Nanobody edits against a muscle fatty acid-binding protein

The target is muscle fatty acid-binding protein from Pancrustacea: MSSEILTGLLGKRYKLQSSEKFDEYMKALGVGMVTRKMGSTVSPVVELTEKDGLYTLKTTSPFKNTEIKFKLGEEFDEETVDGRKVKSVCTLDGNKLVQVQKGEKDTTIEREFSPTEMKAIMKVDDIVCTRVYKVQE

The starting nanobody, numbered sequentially along its chain, is: EVQLVESGGGLVQAGGSLRLFCAASGFSLSNYYMAWLRQAPGKRREWVALISERGVAAYADSVKDRFTISRDNAKNTVSLQMNSLKPEDTAIYFCARIVNDKVDLWGQGTQVTVSS

The two are predicted to dock like this:
């Protein structure tokens, strides 16, 4: 269930501004060195849109573009940028999009959207990775 | 025959510059990530620079801001511009093709020697 605040934020573009523990997060997931170095070099742009109950989360970068499409509460198959095949469920808690990825290792990604930034908290094992994106014109 | 051939190595004084070239034959490098690695005497081969098929580059911390990796898909080459060279940069430099996050094909290497 989306909030009225989140509805007003759909279509905004958020560009990565800061990142903490992303290399550790990727290592814990078995991401190879090449992909980790490329992923750490780029500053992706994230955009969330919705039409008729179908959400689209786009991540755009010079390295790779990804797009996932989902209905809230419905499991879908996802291939991550590093090639993991996981089953994902996304839910909304107000302005926070919560994604659970179930695979060889389970992860959670919480994306809290606001008019000025989007804060992603990404967890695997005991690692908490924080990536902060700023709204882009 | 699929191969990578490096050239451009040599002896240079500290603070100088060199440009290495890597020519690919038997395949088109346009669809591959490419890398430069180096091996100093008695040390393990270490990553130096990496370039995606789209031209996104990444560098080891020790060479960042001094080295530039480039690709020329029309000439089927990858190059490494090395500026502000230090004696610590002395090594055999290898061009490499990357598939599935691993080196799939190595060149024979070219020697770079930086004198103090």
């Amino acid at each position: 269930m989306s909030s009225e605040i989140l509805t007003g934020l759909l279509g905004k573009r958020y560009k990565l501004q800061s990142s903490e523990k992303f290399d550790e997060y990727m290592k814990a997931l078995g991401v190879g060195m090449v992909t980790r170095k490329m992923g750490s070099t780029v500053s992706p742009v994230v955009e969330l849109t919705e039409k008729d109950g179908l959400y689209t989360l786009k991540t755009t970068s010079p390295f790779k573009n990804t797009e996932i499409k989902f209905k809230l509460g419905e499991e879908f198959d996802e291939e991550t940028v590093d090639g993991r095949k996981v089953k994902s469920v996304c839910t909304l808690d107000g302005n926070k999009l919560v994604q659970v990825q179930k695979g060889e290792k389970d992860t959670t990604i919480e994306r809290e959207f606001s008019p000025t930034e989007m804060k992603a908290i990404m967890k695997v094992d005991d690692i908490v990775c924080t990536r902060v994106y700023k709204v882009q014109e | 025959e699929v191969q990578l051939v490096e050239s451009g190595g040599g002896l240079v004084q500290a603070g100088g510059s060199l440009r290495l070239f890597c020519a690919a034959s038997g395949f088109s490098l346009s669809n591959y990530y490419m890398a430069w690695l180096r091996q100093a005497p008695g040390k393990r081969r270490e990553w130096v620079a990496l370039i995606s098929e789209r031209g996104v580059a990444a560098y080891a911390d020790s060479v960042k801001d001094r080295f530039t990796i480039s690709r020329d898909n029309a000439k089927n080459t990858v190059s490494l511009q090395m500026n502000s060279l230090k004696p610590e940069d002395t090594a055999i430099y290898f061009c490499a093709r990357i598939v599935n996050d691993k080196v799939d094909l190595w060149g024979q290497g070219t020697q770079v020697t930086v004198s103090s």

All structures and binding effects described here are computed predictions, and none has been measured.

Q: In step 1, are A57H and D101Y predicted to favour binding or disfavour it?

A: They strongly disfavour it, and the nanobody can no longer be placed reliably. Its A57, in CDR2, only grazes target T41. Its D101, in CDR3, rests against target G32 and V34 and hydrogen-bonds to the T35 side chain and the backbone of M33, V34 and T35. These last residues begin a helix, where exposed backbone NH groups suit a carboxylate. Losing that cap is the likely cost, though A57H may contribute.

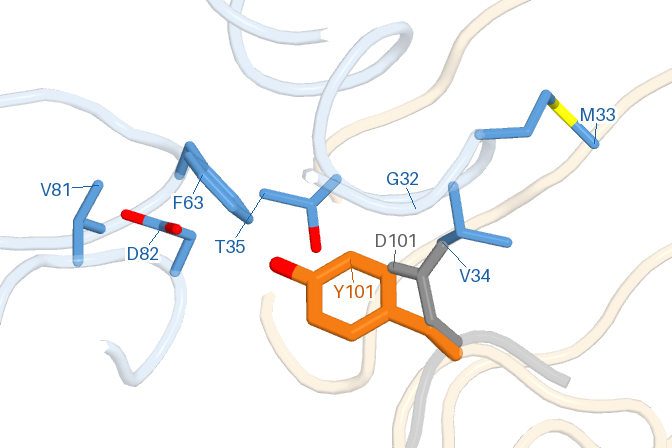
D101Y is overlaid on the earlier pose near target G32 to T35, with the old side chain gray, the new one orange and target residues blue. Throughout, dashed lines are the polar contacts of just the one model drawn; only those that persist from model to model count as bonds in the text.

Q: How would you characterise the modelled impact of step 2, A58Q and D101L, on the bound state?

A: It is greatly destabilised, with no dependable binding arrangement. The binder's A58, in CDR2, originally lies against target K37. Leucine is close to aspartate in shape, but its side chain cannot accept hydrogen bonds, which suggests that shape alone is insufficient at 101.

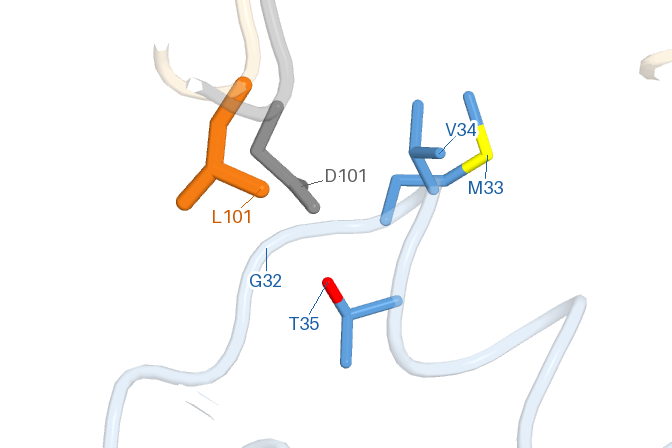
D101L is overlaid on the earlier pose beside target G32, M33, V34 and T35.

Q: What's the predicted binding outcome of step 3, V56I and D101F?

A: A large reduction, again without a trustworthy placement. The binder's V56, in CDR2, starts out touching target P62, and isoleucine is a modest enlargement. Suspicion falls more on phenylalanine, which offers the helix end a nonpolar ring in place of a charge.

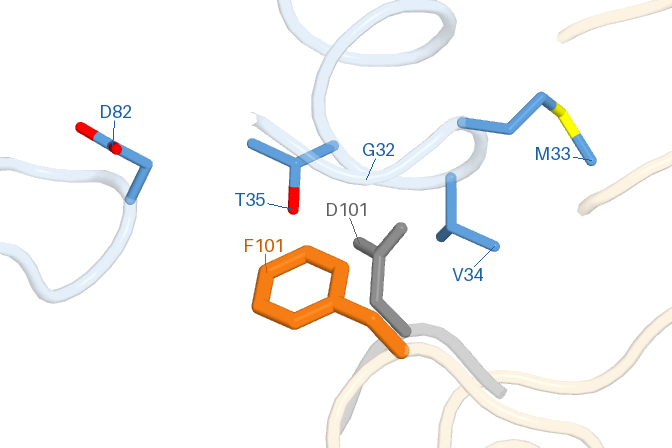
D101F is overlaid on the earlier pose near target G32 to T35 and D82.

Q: Is step 4, L50F and D101S, expected to help binding or hinder it?

A: It hinders it severely, leaving the binding position uncertain. The binder's L50, in CDR2, sits against target V34 and K37, where a ring could be too bulky. Serine can hydrogen-bond but is short and uncharged. Either edit could be responsible.

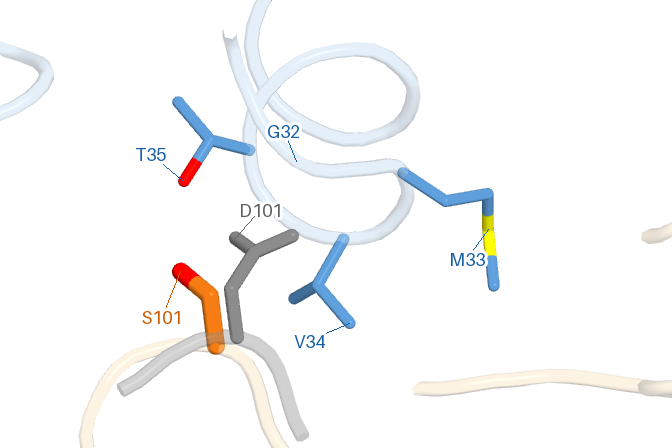
D101S is overlaid on the earlier pose next to target G32 to T35.

Q: What do L50I and D101T, in step 5, do to the modelled bound state?

A: They destabilise it greatly, and no reliable arrangement emerges. Isoleucine keeps the binder's hydrophobic character at 50 but branches nearer the backbone. Threonine, like serine, is probably a poor substitute for a carboxylate at the target's helix end.

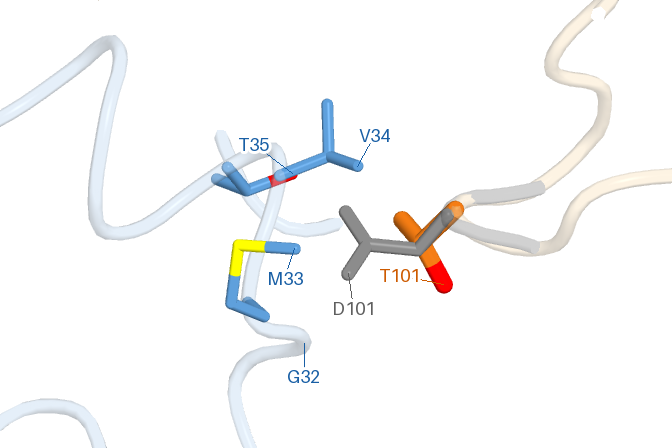
D101T is overlaid on the earlier pose alongside target G32 to T35.

Q: What binding outcome is computed for step 6, L50K and I51M?

A: A steep reduction, with no credible placement even though the binder keeps D101. Its I51, in CDR2, only brushes target M38. Lysine at 50 would bring a positive charge beside the target's nonpolar V34 and positive K37, a plausible mismatch, although I51M is not tested separately.

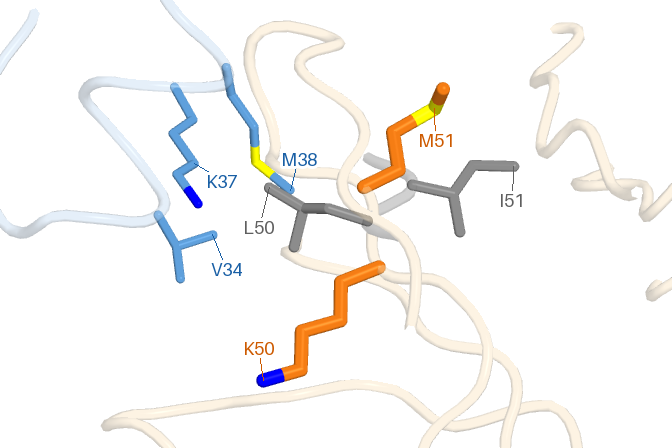
L50K and I51M are shown with target V34, K37 and M38.

Q: Do the predictions for step 7, S52F and I98P, favour binding or disfavour it?

A: They disfavour it heavily, and the complex cannot be modelled with confidence. The binder's S52, in CDR2, has only a glancing contact with target M38, while I98, in CDR3, leans on target V34. Phenylalanine may crowd the interface, and proline may distort the loop carrying D101.

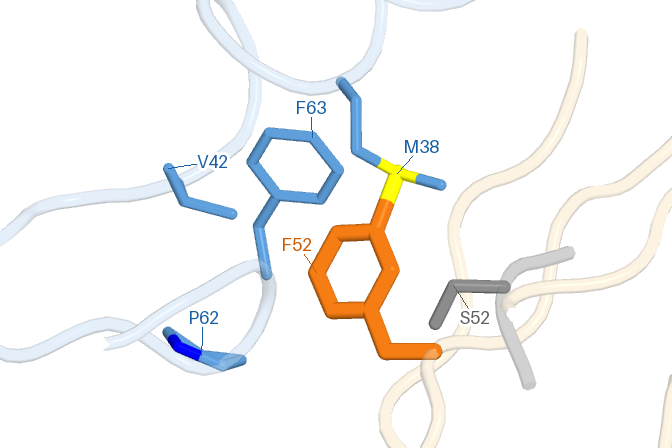
S52F is shown with target M38, V42, P62 and F63.

Q: How would you describe the predicted effect of step 8, D101E and V103P, on the bound state?

A: It is stabilised, so both edits enter the best design so far. The binder's E101 keeps the aspartate's hydrogen bonds and also nestles against target T35, while I98 loses its contact with target V34. Position 103, in CDR3, makes no lasting target contact before or after. Glutamate may cap the helix more comfortably, or proline may stiffen the loop.

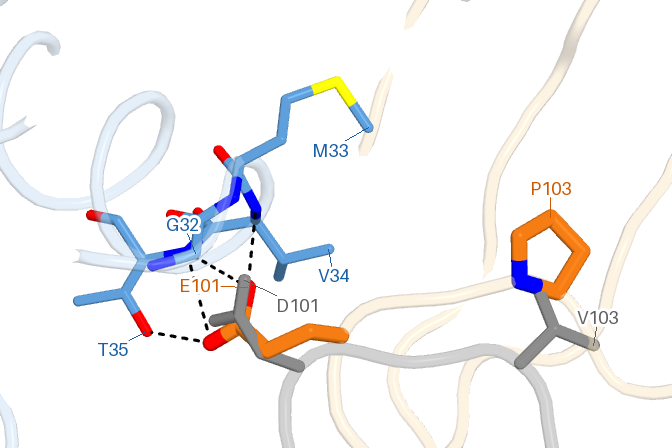
D101E and V103P are shown with target G32 to T35.

Q: What's the expected binding outcome of step 9, Y33L and N100D?

A: An improvement, and both edits are carried forward. In CDR1, the binder's Y33 touches target V34, M38 and F63, whereas leucine keeps V34 and M38. The binder's V56 now also reaches target T41, V42 and F63, so the smaller residue at 33 may let CDR2 settle closer. Position 100, in CDR3, has no persistent target contact in either form, and its share is unknown.

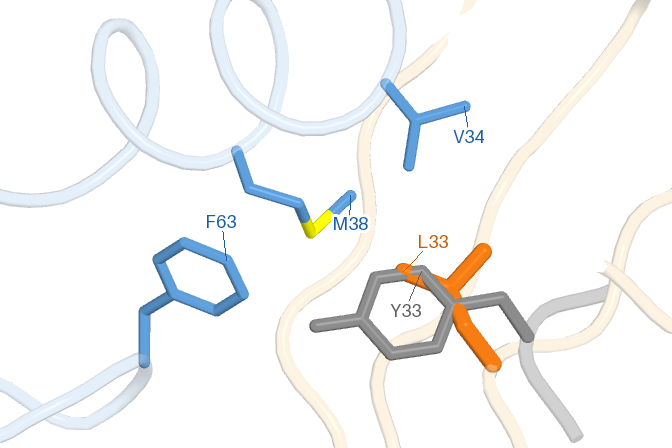
Y33L is shown with target V34, M38 and F63.

Q: In step 10, are R54M and E101S predicted to strengthen binding or weaken it?

A: They weaken it greatly. In CDR2, the binder's R54 skims the target loop from S61 to N65, while methionine rests on P62. Serine at 101 keeps hydrogen bonds to target V34 and T35 but loses the one to M33, along with the packing against V34. The binder's V56 also leaves target F63. A neutral hydroxyl seems to make an incomplete cap.

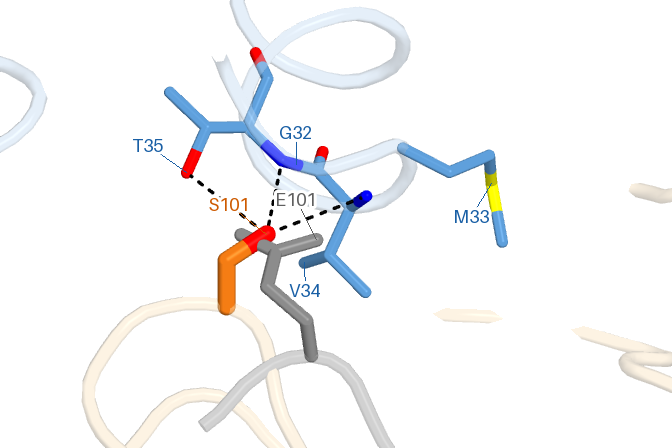
E101S is shown with target G32, M33, V34 and T35.

Q: How does the modelled bound state respond to step 11, V56T and A58Y?

A: It is destabilised. The binder's V56 by now touches target M38, T41, V42, P62 and F63. Threonine keeps only the M38 packing and hydrogen-bonds to the P62 backbone. Tyrosine at 58 adds target T41 to the K37 contact, while the binder's L33 loses target M38. The new interactions apparently do not repay the lost nonpolar packing.

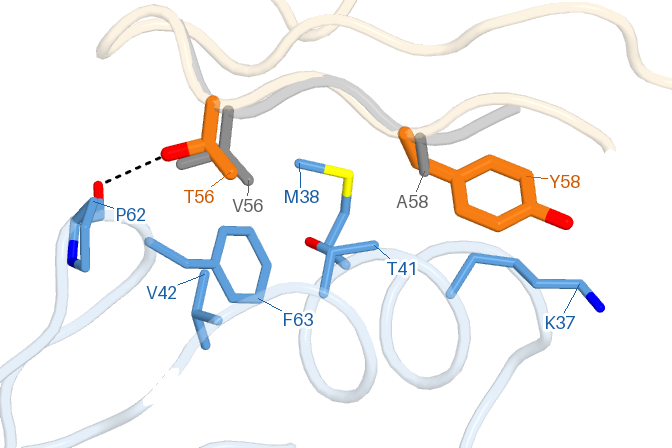
V56T and A58Y are shown with target K37, M38, T41, V42, P62 and F63.

Q: What's the predicted result for binding of step 12, R54K and V56D?

A: A large reduction. Lysine at 54 settles on target P62, which is also all that aspartate at 56 retains of valine's contacts. The binder's L33 loses target M38 and its E101 loses the bond to target M33, despite new packing of A58 and E101 against target T41 and T35, respectively. A charge on this largely hydrophobic patch is probably costly.

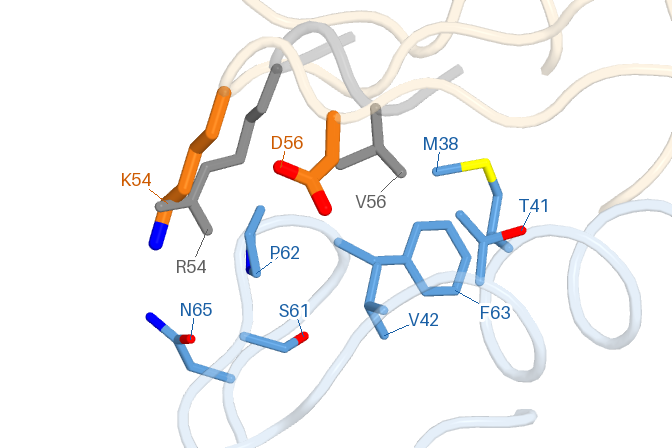
V56D and R54K are shown with target M38, T41, V42 and loop residues including P62 and F63.

Q: Should step 13, V56W and E101V, be expected to favour binding or disfavour it?

A: It disfavours it sharply, and the nanobody has no dependable placement. Tryptophan may be too large for the space valine fills between target M38 and P62. Valine at 101 also removes the carboxylate that caps the target helix, so the causes cannot be separated.

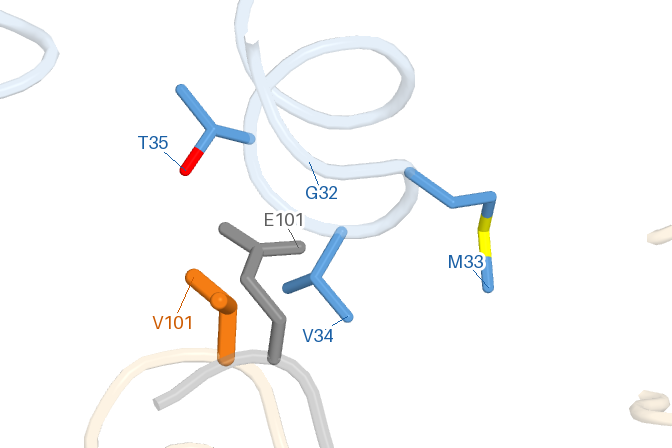
E101V is overlaid on the earlier pose beside target G32 to T35.

Q: How would you characterise the computed impact of step 14, L33R and R54Y, on the bound state?

A: It is greatly destabilised. Arginine at 33 trades leucine's packing against target V34 and M38 for a hydrogen bond to T35, and tyrosine at 54 only grazes target F63. The binder's V56 loses target M38, T41 and V42. A long, charged residue at 33 may disrupt the neighbouring hydrophobic contacts.

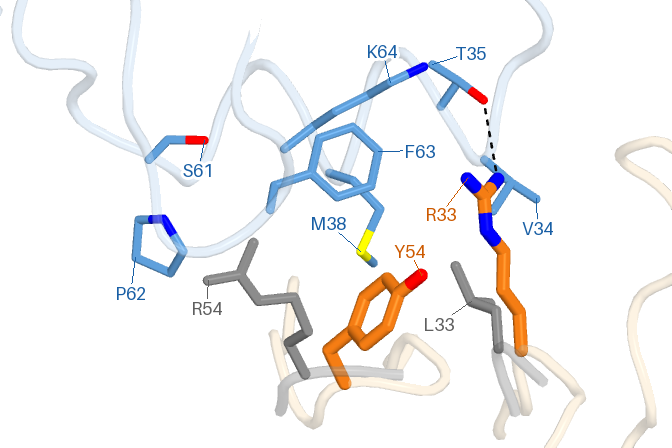
L33R and R54Y are shown with target V34, T35, M38 and S61 to K64.

Q: What binding outcome is predicted for step 15, L50G and R54K?

A: A large reduction. The binder's L50 at this stage lies against target V34, K37 and M38, whereas glycine scarcely reaches V34 and M38. Lysine at 54 touches target P62 and hydrogen-bonds to N65 and the S61 backbone, and the binder's framework D61 gains a salt bridge to target K37. However, V56 loses target T41, and E101 exchanges its bonds to target M33 and V34 for one to G32. Removing leucine plausibly leaves a gap that shifts the interface.

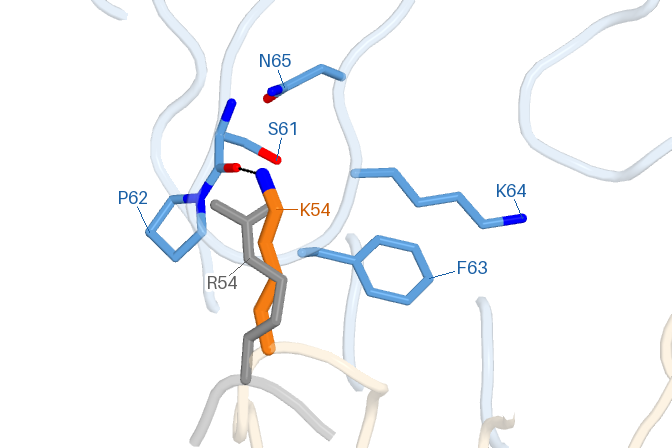
R54K is shown with the target loop from S61 to N65.

Q: Is step 16, S52G and A58P, modelled as helping binding or hindering it?

A: It helps, and both edits join the best design so far. Proline at 58 keeps target K37 and adds M38. Serine at 52, which by now touches target F63, gives way to a glycine that just brushes M38, and the binder's R54 gains a hydrogen bond to the F63 backbone. The binder's L33 loses target V34, and its L50 loses target M38. Glycine may let CDR2 adjust while proline supplies compact packing.

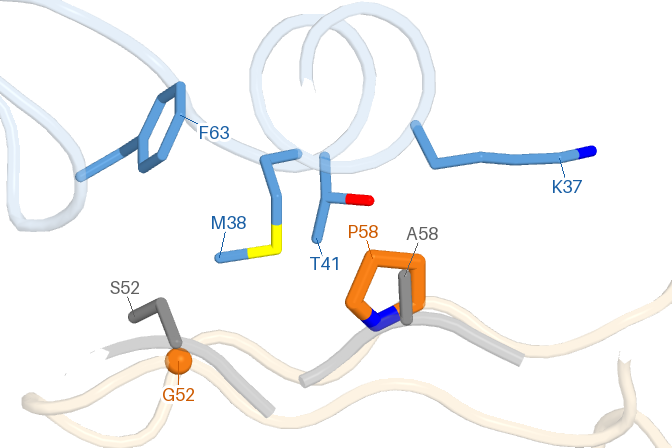
A58P and S52G are shown with target K37, M38, T41 and F63.

Q: What is the expected impact of step 17, P58A and E101D, on the bound state?

A: It is destabilised, and neither reversion is kept. Aspartate at 101 preserves the helix cap, but alanine at 58 loses target M38. The binder's R54 swaps its bonds to the target's P62 and F63 backbone for one to N65, and V56 loses target T41, although L33 and L50 regain target V34 and M38, respectively. This hints that proline helps position CDR2, without excluding a benefit from glutamate.

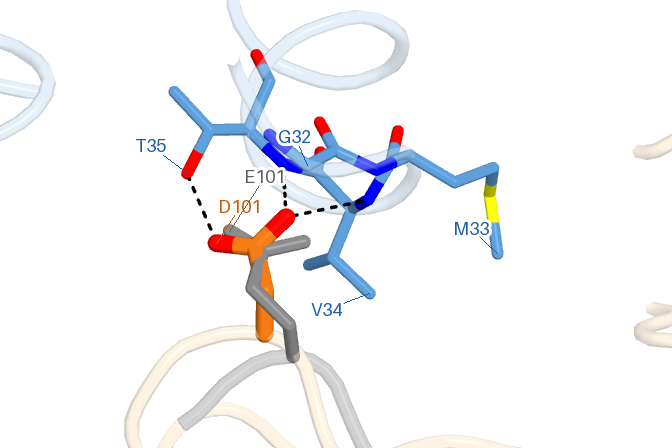
E101D is shown with target G32 to T35.

The best design overall comes from step 16 and carries Y33L, S52G, A58P, N100D, D101E and V103P. It is predicted to bind far better than the start, with moderate confidence in its interface.

Its sequence is: EVQLVESGGGLVQAGGSLRLFCAASGFSLSNYLMAWLRQAPGKRREWVALIGERGVAPYADSVKDRFTISRDNAKNTVSLQMNSLKPEDTAIYFCARIVDEKPDLWGQGTQVTVSS

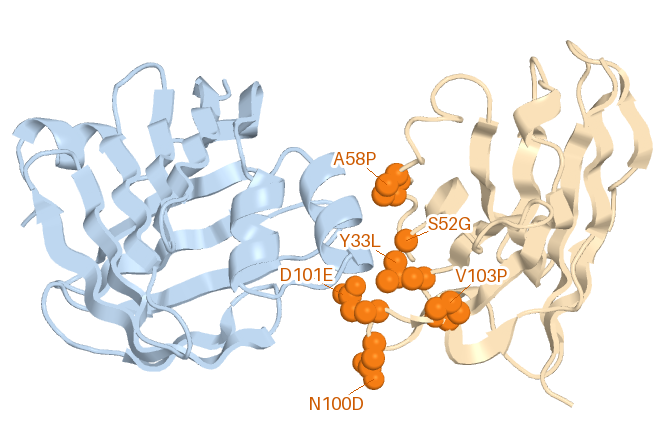
The final complex shows the target in pale blue, the binder in pale orange and the side chains that differ from the start as orange spheres.

Against this target, the predictions favour a carboxylate at binder position 101 to cap the helix at target M33 to T35. Glutamate appears in the best design, and aspartate makes the same hydrogen bonds. Beside the cap, they favour moderately sized nonpolar side chains: L33 against target M38, L50 against V34 and K37, V56 against M38, T41, V42 and P62, and P58 against K37 and M38. The binder's I98 and framework W47 cover target V34 and M33, respectively. A small residue at 52 accompanies R54 bonding to the backbone of target P62 and F63.

The predictions argue against neutral residues at 101, charges at 33, 50 or 56, a polar residue at 56, removal of the side chain at 50, and bulky rings in CDR2. Because every step pairs two edits, these preferences for individual positions remain inferences.